# Side-chain preferences of a minibinder against a CheX-like domain

The target is a chemotaxis phosphatase CheX-like domain-containing protein from Pseudomonadota, and the sequence used here may be a single domain of it. Its site spans several β-strands, the adjoining loops and a short helical stretch.

Target sequence: MIISPNARDSLERMAVQGLRDAFARPDGGLPDVARVDDPGQGAGSHMVVLMIVSNHLRLVMALHVPDTAASRAYFVPQGLPAGTAAERDRVFRDALSERGNMCCGMVNRALGRFFRHTGMSTPHTIDSRSGPHLRALPHQHLAHFELAAGDAVIVRASLCVDAHEPLDFDWHDEAPAETAGELELF

Starting minibinder, 91 residues: MVVIIKVESAGNRIVTAIVEDDDDPDKEYIILVLIGNSDGKITVSGVAADEDYKLLKLLSVVIDGNTITITFEDDDGDELIVIIKIKDDSN

The predicted pose of the binder on its target:
Amino acid sequence: MIISPNARDSLERMAVQGLRDAFARPDGGLPDVARVDDPGQGAGSHMVVLMIVSNHLRLVMALHVPDTAASRAYFVPQGLPAGTAAERDRVFRDALSERGNMCCGMVNRALGRFFRHTGMSTPHTIDSRSGPHLRALPHQHLAHFELAAGDAVIVRASLCVDAHEPLDFDWHDEAPAETAGELELF
Amino acid sequence: MVVIIKVESAGNRIVTAIVEDDDDPDKEYIILVLIGNSDGKITVSGVAADEDYKLLKLLSVVIDGNTITITFEDDDGDELIVIIKIKDDSN
Repeated sequence: MIISPNARDSLERMAVQGLRDAFARPDGGLPDVARVDDPGQGAGSHMVVLMIVSNHLRLVMALHVPDTAASRAYFVPQGLPAGTAAERDRVFRDALSERGNMCCGMVNRALGRFFRHTGMSTPHTIDSRSGPHLRALPHQHLAHFELAAGDAVIVRASLCVDAHEPLDFDWHDEAPAETAGELELF
Repeated sequence: MVVIIKVESAGNRIVTAIVEDDDDPDKEYIILVLIGNSDGKITVSGVAADEDYKLLKLLSVVIDGNTITITFEDDDGDELIVIIKIKDDSN
């Protein structure tokens, strides 16, 4: 295959770390991130799409956010002035775009260890009806993730990778195994 | 059917549109195009679907300077031609 198992697993680890970084709560709470087989669809969801491009690959991350009270409470700061429905929707979409940019920024920095001249798109918020398009994009790897806070799904994410040449690399985040002080104190 | 989309200066871009069919206002197309630029090499990937999320067949992608032409075919055999024009910010 054009993407080696090590590269595939590394790309998924980058995506998971990006999601954890982008969706950490201000109080330090982290969402549970789990791989899922179904990206989830539904009217009334928002989709934020970003991509990272180099000579070696195109990586797309899509964030599928249910428009629910739980997701809005997660993304929109409490105590903002009440506005029109359109104004509230704009605040919500801007917050999603900001989180998408944070997620992909982390992934872009991680890819920069292995690939020169990576470039990231600006985030683009689109109607969730575009979700099926992800499967139709050229790719050698497609993976889906689900982020939850308690019992509520707050984000479903997709990683879609099109390799322009063979990819083989090994990336590990440093946090779980490299917190030596904490591990030594167990 | 021909759809013309103008975008600001070049870069890694995501282009989307929802457009109504010229002959049938109850029919619409959902268009997604990814434009990548790495060291001057332009890459384009495009998908389109109808209002029922049925994918159109991609027939061709042509890149000519700042103009990208993508041709799709729906299940009736009718063509959807998407023309993306990238503005040159140097002028």

All structures and binding outcomes described here are computed predictions, not measurements. Each variant is made from the running best and compared with it.

## The central strands and the target's helix

The first variant, L34E, changes the binder's Leu34, which sits in strand 3 against target Met51, Arg58 and Leu137. Predicted binding is weaker, and the binder cannot be placed with confidence. Although glutamate could in principle pair with Arg58, burying its charge beside methionine and leucine probably costs too much.

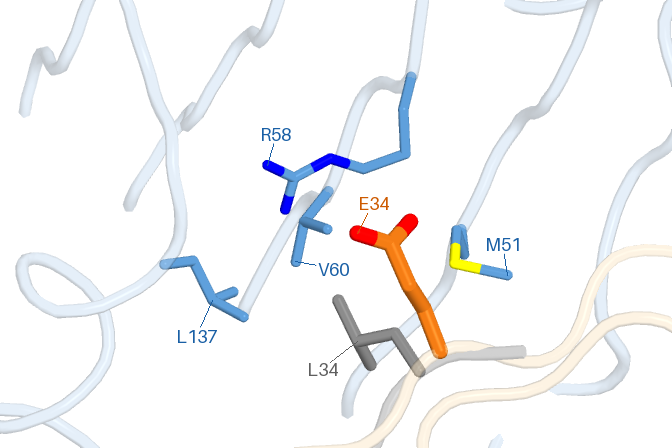
L34E beside target Met51, Arg58, Val60 and Leu137, with the old side chain in gray, the new one in orange and target residues in blue. In every panel, a dashed line is a polar contact in that particular model; some don't hold up in repeat predictions, and the text doesn't count them.

Y53V replaces a binder loop tyrosine that rests against target Arg129. Predicted binding is essentially unchanged, so the starting design is retained. Val53 touches target Pro132, while binder Ile30 picks up Arg129 and binder Leu32 meets target Leu134. The hydrogen bond from binder Asp39 to target Asn55 is lost, and these gains and losses may cancel.

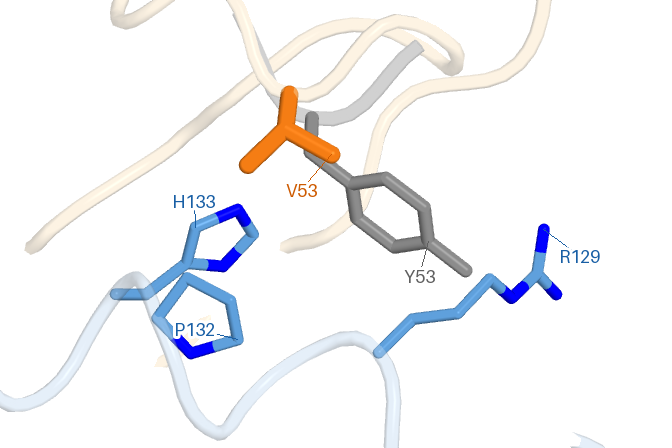
Y53V with target Arg129, Pro132 and His133.

L55K alters a nearby loop leucine that contacts Ala136 in the target's helix. This variant underperforms in silico and has no reliable bound arrangement. The methyl group of alanine offers nothing to a charged amine, so lysine is probably a poor partner for it.

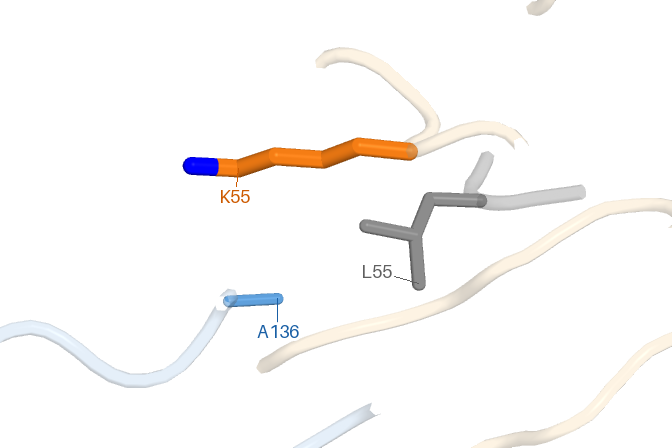
L55K next to target Ala136.

The next variant combines I18R, V47I and L55I. Binder Ile18, in strand 2, grazes target Arg129; Val47, in strand 4, lies against target His133, Ala136 and Leu137; and Leu55 shares Ala136. The combination performs comparably in silico and is not kept.

The binder does shift, however. Ile47 now meets target Met51, Ser121 and His124, Ile55 meets target Gly119, Met120 and Ser121, and Arg18 brushes target His164. Binder Ser38 and Asp39 lose their hydrogen bonds to target Asn55. The result therefore says little about how isoleucine fits the original contacts.

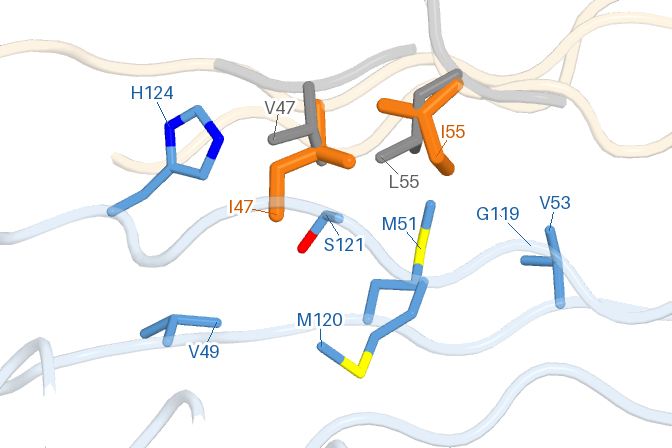
V47I and L55I near target Met51, Gly119, Met120, Ser121 and His124, with the old binder superimposed on the new pose.

## Strand 2 and the binder's loops

N12S, I14Y and V47N are made together. Binder Asn12, in a loop, contacts target Val53 and Ser121 and hydrogen-bonds to the backbone of Gly119. Binder Ile14, in strand 2, lies on target Val49, Leu50 and His124, while Val47 faces the target's helix. The variant is predicted to bind much more weakly, and no dependable complex emerges. A lost hydrogen bond, crowding by tyrosine or added polarity at position 47 could each contribute, but their effects cannot be separated.

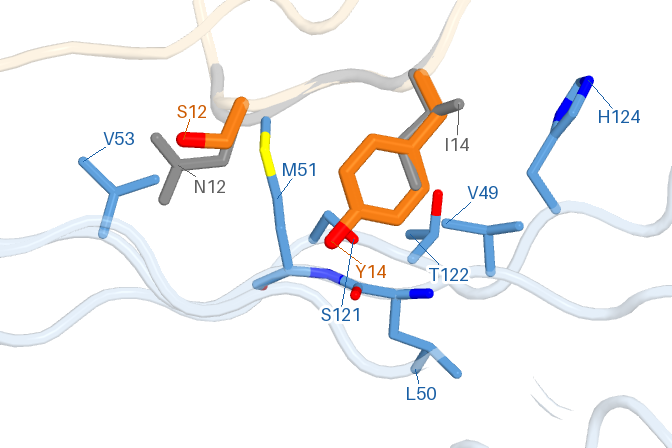
I14Y and N12S, overlaid on the earlier design's pose, near target Val49, Leu50, Val53, Ser121 and His124.

N12L, R13Y and I14N change the same Asn12 and Ile14, along with binder Arg13, which only skims target Met51. The result is expected to be a weaker binder, and its placement is uncertain. Leucine cannot make a side-chain hydrogen bond, and asparagine brings an amide to a largely nonpolar patch. Either mismatch is plausible, though no single mutation can be blamed.

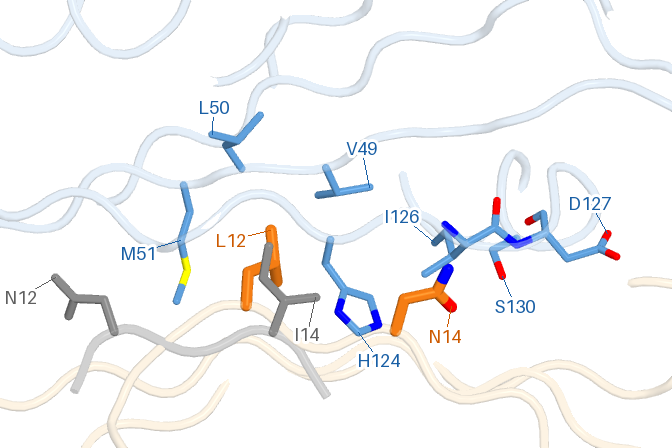
N12L and I14N, overlaid on the earlier design's pose, with target Val49, Leu50, Met51, His124 and Ile126.

D39E lengthens a binder loop aspartate that hydrogen-bonds to target Asn55. Predicted binding is stronger, and this variant becomes the running best. Glu39 preserves that bond and also touches target His117. The extra methylene probably lets the same acidic group reach further without giving up its original partner.

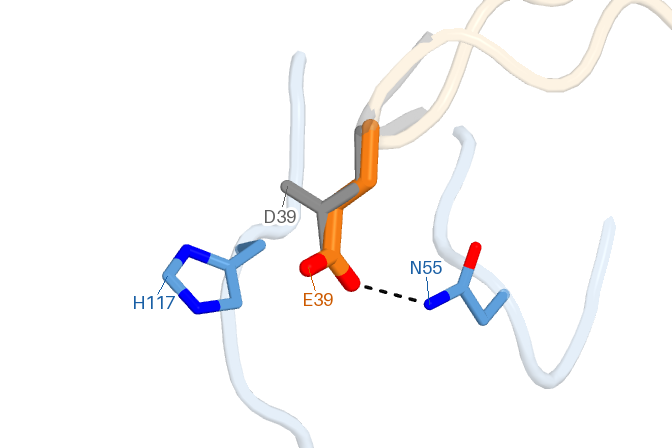
D39E with target Asn55 and His117.

## The sheet face and the loop before strand 2

With Glu39 carried forward, L32R replaces a strand 3 leucine that contacts target Leu134 in the running best. Predicted binding is far weaker, with no trustworthy placement of the binder. The likely cause is a long, charged side chain forced into a nonpolar contact.

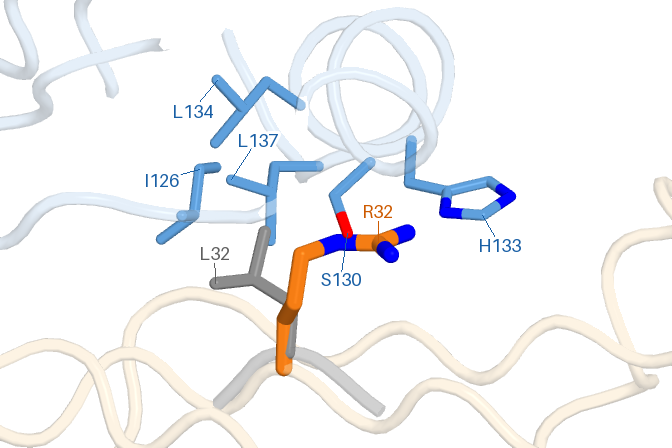
L32R, overlaid on the earlier design's pose, among target Ile126, Ser130, His133, Leu134 and Leu137.

On the same strand, I30D changes an isoleucine that lies against target His133. The variant underperforms badly in silico, and its contacts cannot be assigned reliably. Aspartate can pair with histidine, but here it probably removes nonpolar cover from the ring and leaves a charge poorly solvated.

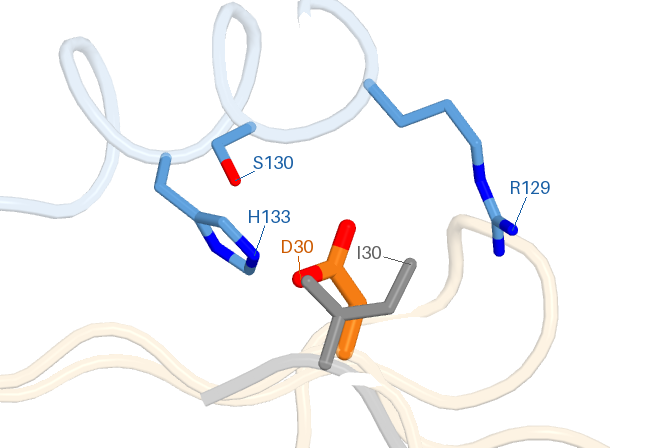
I30D near target Arg129, Ser130 and His133.

G46N adds a side chain at a strand 4 glycine that has no consistent target contact. Predicted binding stays about level, and the mutation is not adopted. Asn46 touches target Pro138 as the binder shifts. Binder Asn12 trades target Gly119 and Ser121 for Met51, and binder Arg13 meets target His124. Binder Ile14 leaves target Leu50 but gains a backbone hydrogen bond to His124. The exchange appears to be roughly even.

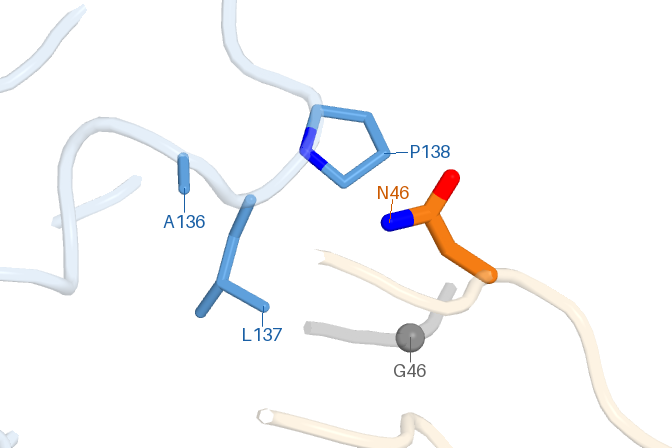
G46N beside target Ala136, Leu137 and Pro138.

L32Y puts an aromatic ring in place of the binder leucine that touches target Leu134. This design is expected to be a much weaker binder and yields no well-defined complex. Since uncharged tyrosine and charged arginine both fare so poorly, the position may have little room for anything larger or more polar than leucine.

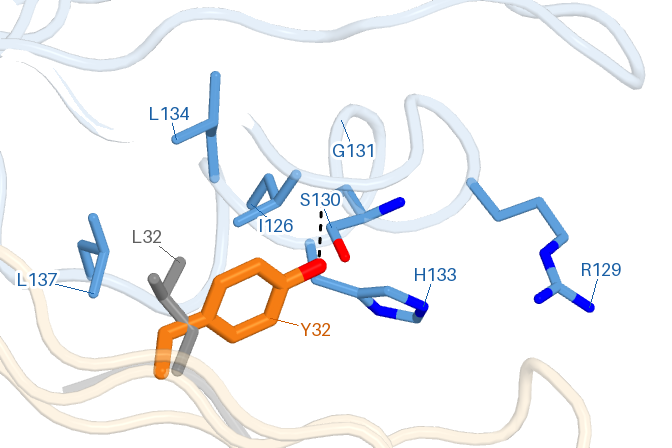
L32Y among target Ile126, Ser130, His133, Leu134 and Leu137.

T16R changes a strand 2 threonine that hydrogen-bonds to target His124 and contacts Ile126. It is predicted to bind about as tightly as the running best, which stays in place. Arg16 keeps the Ile126 contact and bonds to target Ser130 instead, while binder Ile30 and Val47 lose touch with target His133 and Ala136, respectively. The new bond may simply compensate for what is lost.

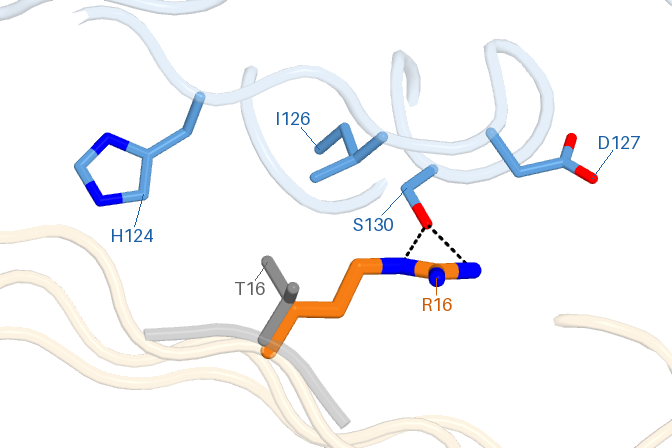
T16R with target His124, Ile126, Asp127 and Ser130.

N12Y replaces the loop asparagine that sits against target Val53 and Ser121 and bonds to the Gly119 backbone. Predicted binding weakens sharply, leaving the bound arrangement unresolved. This mutation isolates position 12 and suggests that a compact amide fits against the target's loop where a bulky ring does not. The earlier serine and leucine variants are consistent with a preference for asparagine, although both carry other mutations.

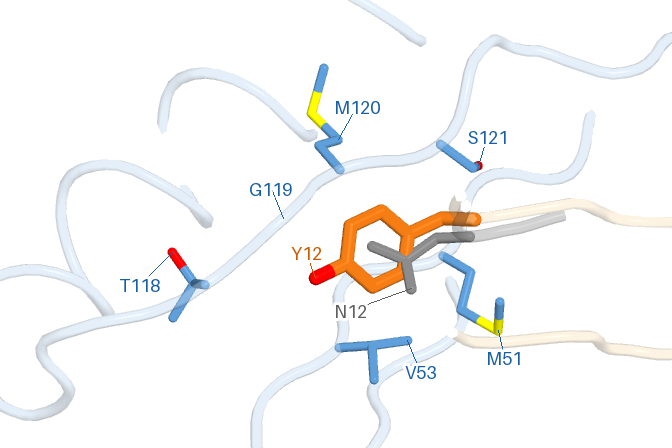
N12Y near target Met51, Val53, Gly119 and Ser121.

## Around target His124 and His133, and the periphery

V15I, T16S and V47S come as a set. Binder Val15 has no persistent target contact, Thr16 engages target His124 and Ile126, and Val47 touches target His133, Ala136 and Leu137. The variant outperforms the running best in silico, and all three mutations are carried forward.

Ser16 keeps the hydrogen bond to target His124 and lies against that residue, which Ile15 also grazes. Binder Ile14 gains a backbone hydrogen bond to His124, and Ser47 touches and bonds to target His133. Smaller side chains at positions 16 and 47 may let the sheet settle closer, but no one mutation can be credited.

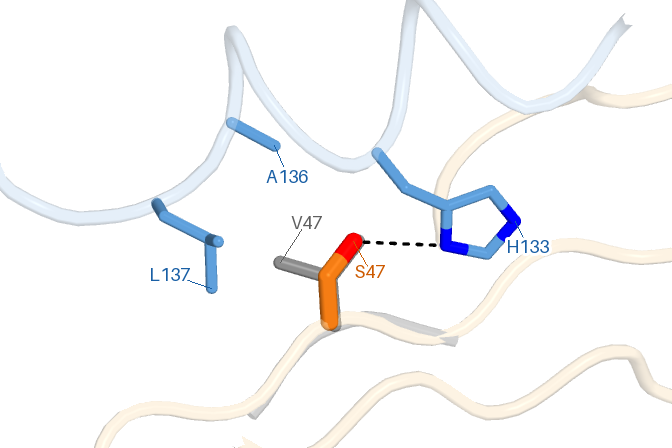
V47S facing target His133, Ala136 and Leu137.

Another set comprises I35L, K41M and L55A. Binder Ile35 in strand 3 and Lys41 in strand 4 make only marginal contact with target Met51 and Asn55, respectively, while Leu55 rests on target Pro132 and Ala136. The variant is predicted to bind far more weakly.

Leu35 and Met41 remain marginal, and Ala55 has no stable contact. Binder Ser16 also loses its hydrogen bond to target His124 and gains contact with Ile126. Losing leucine's reach to the helix is the likeliest cause and agrees with L55K, though this variant does not isolate it.

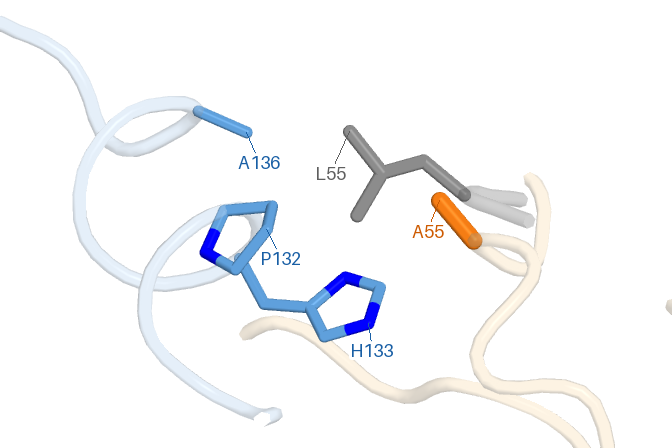
L55A near target Pro132, His133 and Ala136.

S47A removes the hydroxyl from the binder serine that touches and hydrogen-bonds to target His133. Predicted binding is much stronger, making this the running best. Ala47 still lies against His133 but has no hydrogen bond, so the contacts alone do not explain the gain. A partly buried hydroxyl may cost more in lost hydration than its bond repays, whereas alanine offers a nonpolar surface without valine's bulk.

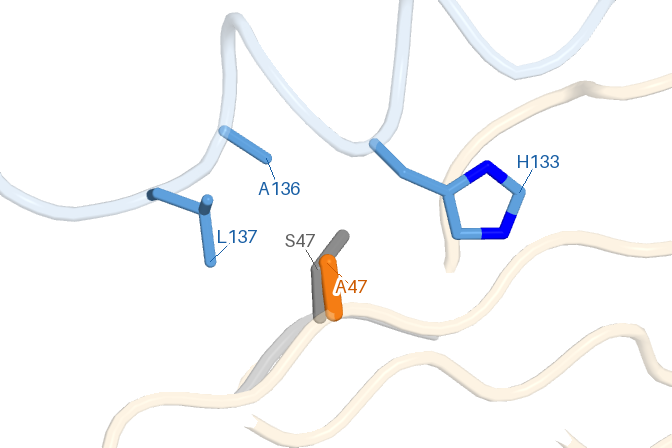
S47A facing target His133, Ala136 and Leu137.

K57E reverses the charge of a strand 5 lysine that makes no lasting contact with the target. Predicted binding is much the same, and lysine is retained. Glu57 also has no stable partner on the target, which probably explains why its charge matters little.

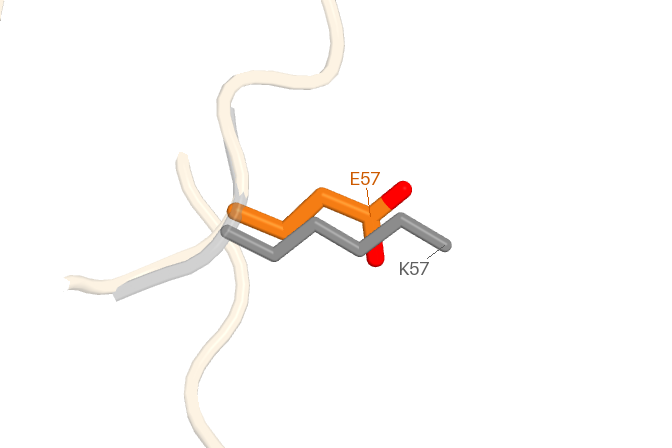
K57E on the binder, with no target residue close enough to be drawn.

## The whole interface

The best design overall is the S47A variant, which differs from the start by V15I, T16S, D39E and V47A. It is predicted to bind far more tightly than the starting design, and its interface is modelled with confidence.

Final sequence: MVVIIKVESAGNRIISAIVEDDDDPDKEYIILVLIGNSEGKITVSGAAADEDYKLLKLLSVVIDGNTITITFEDDDGDELIVIIKIKDDSN

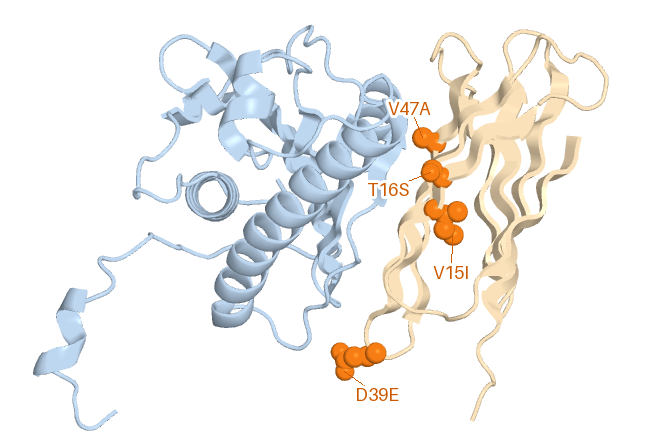
The final complex, with the target in pale blue, the binder in pale orange and side chains that differ from the start as orange spheres.

The predictions favor a binder with a largely nonpolar face. Its Ile14 lies on target Val49, Leu50 and Met51, and its Leu34 on target Met51, Arg58 and Leu137. Binder Ile30, Leu32, Ala47 and Tyr53 surround target His133, while Leu55 reaches target Pro132 and Ala136. Position 47 does best when small and nonpolar, with alanine strongly preferred to serine, whereas position 53 tolerates valine.

Around this face, the predictions favor polar side chains of suitable length: Asn12 for the backbone of target Gly119, a small hydroxyl-bearing residue at position 16 for target His124, and glutamate over aspartate at position 39 for target Asn55 and His117. Binder Ser38 and Ser45 bond to target Asn55 and Arg58, respectively, though neither is varied here.

The substitutions to avoid, according to the predictions, are acidic residues at binder positions 30 and 34, arginine or tyrosine at 32, a bulky ring at 12, and lysine or probably a very short side chain at 55.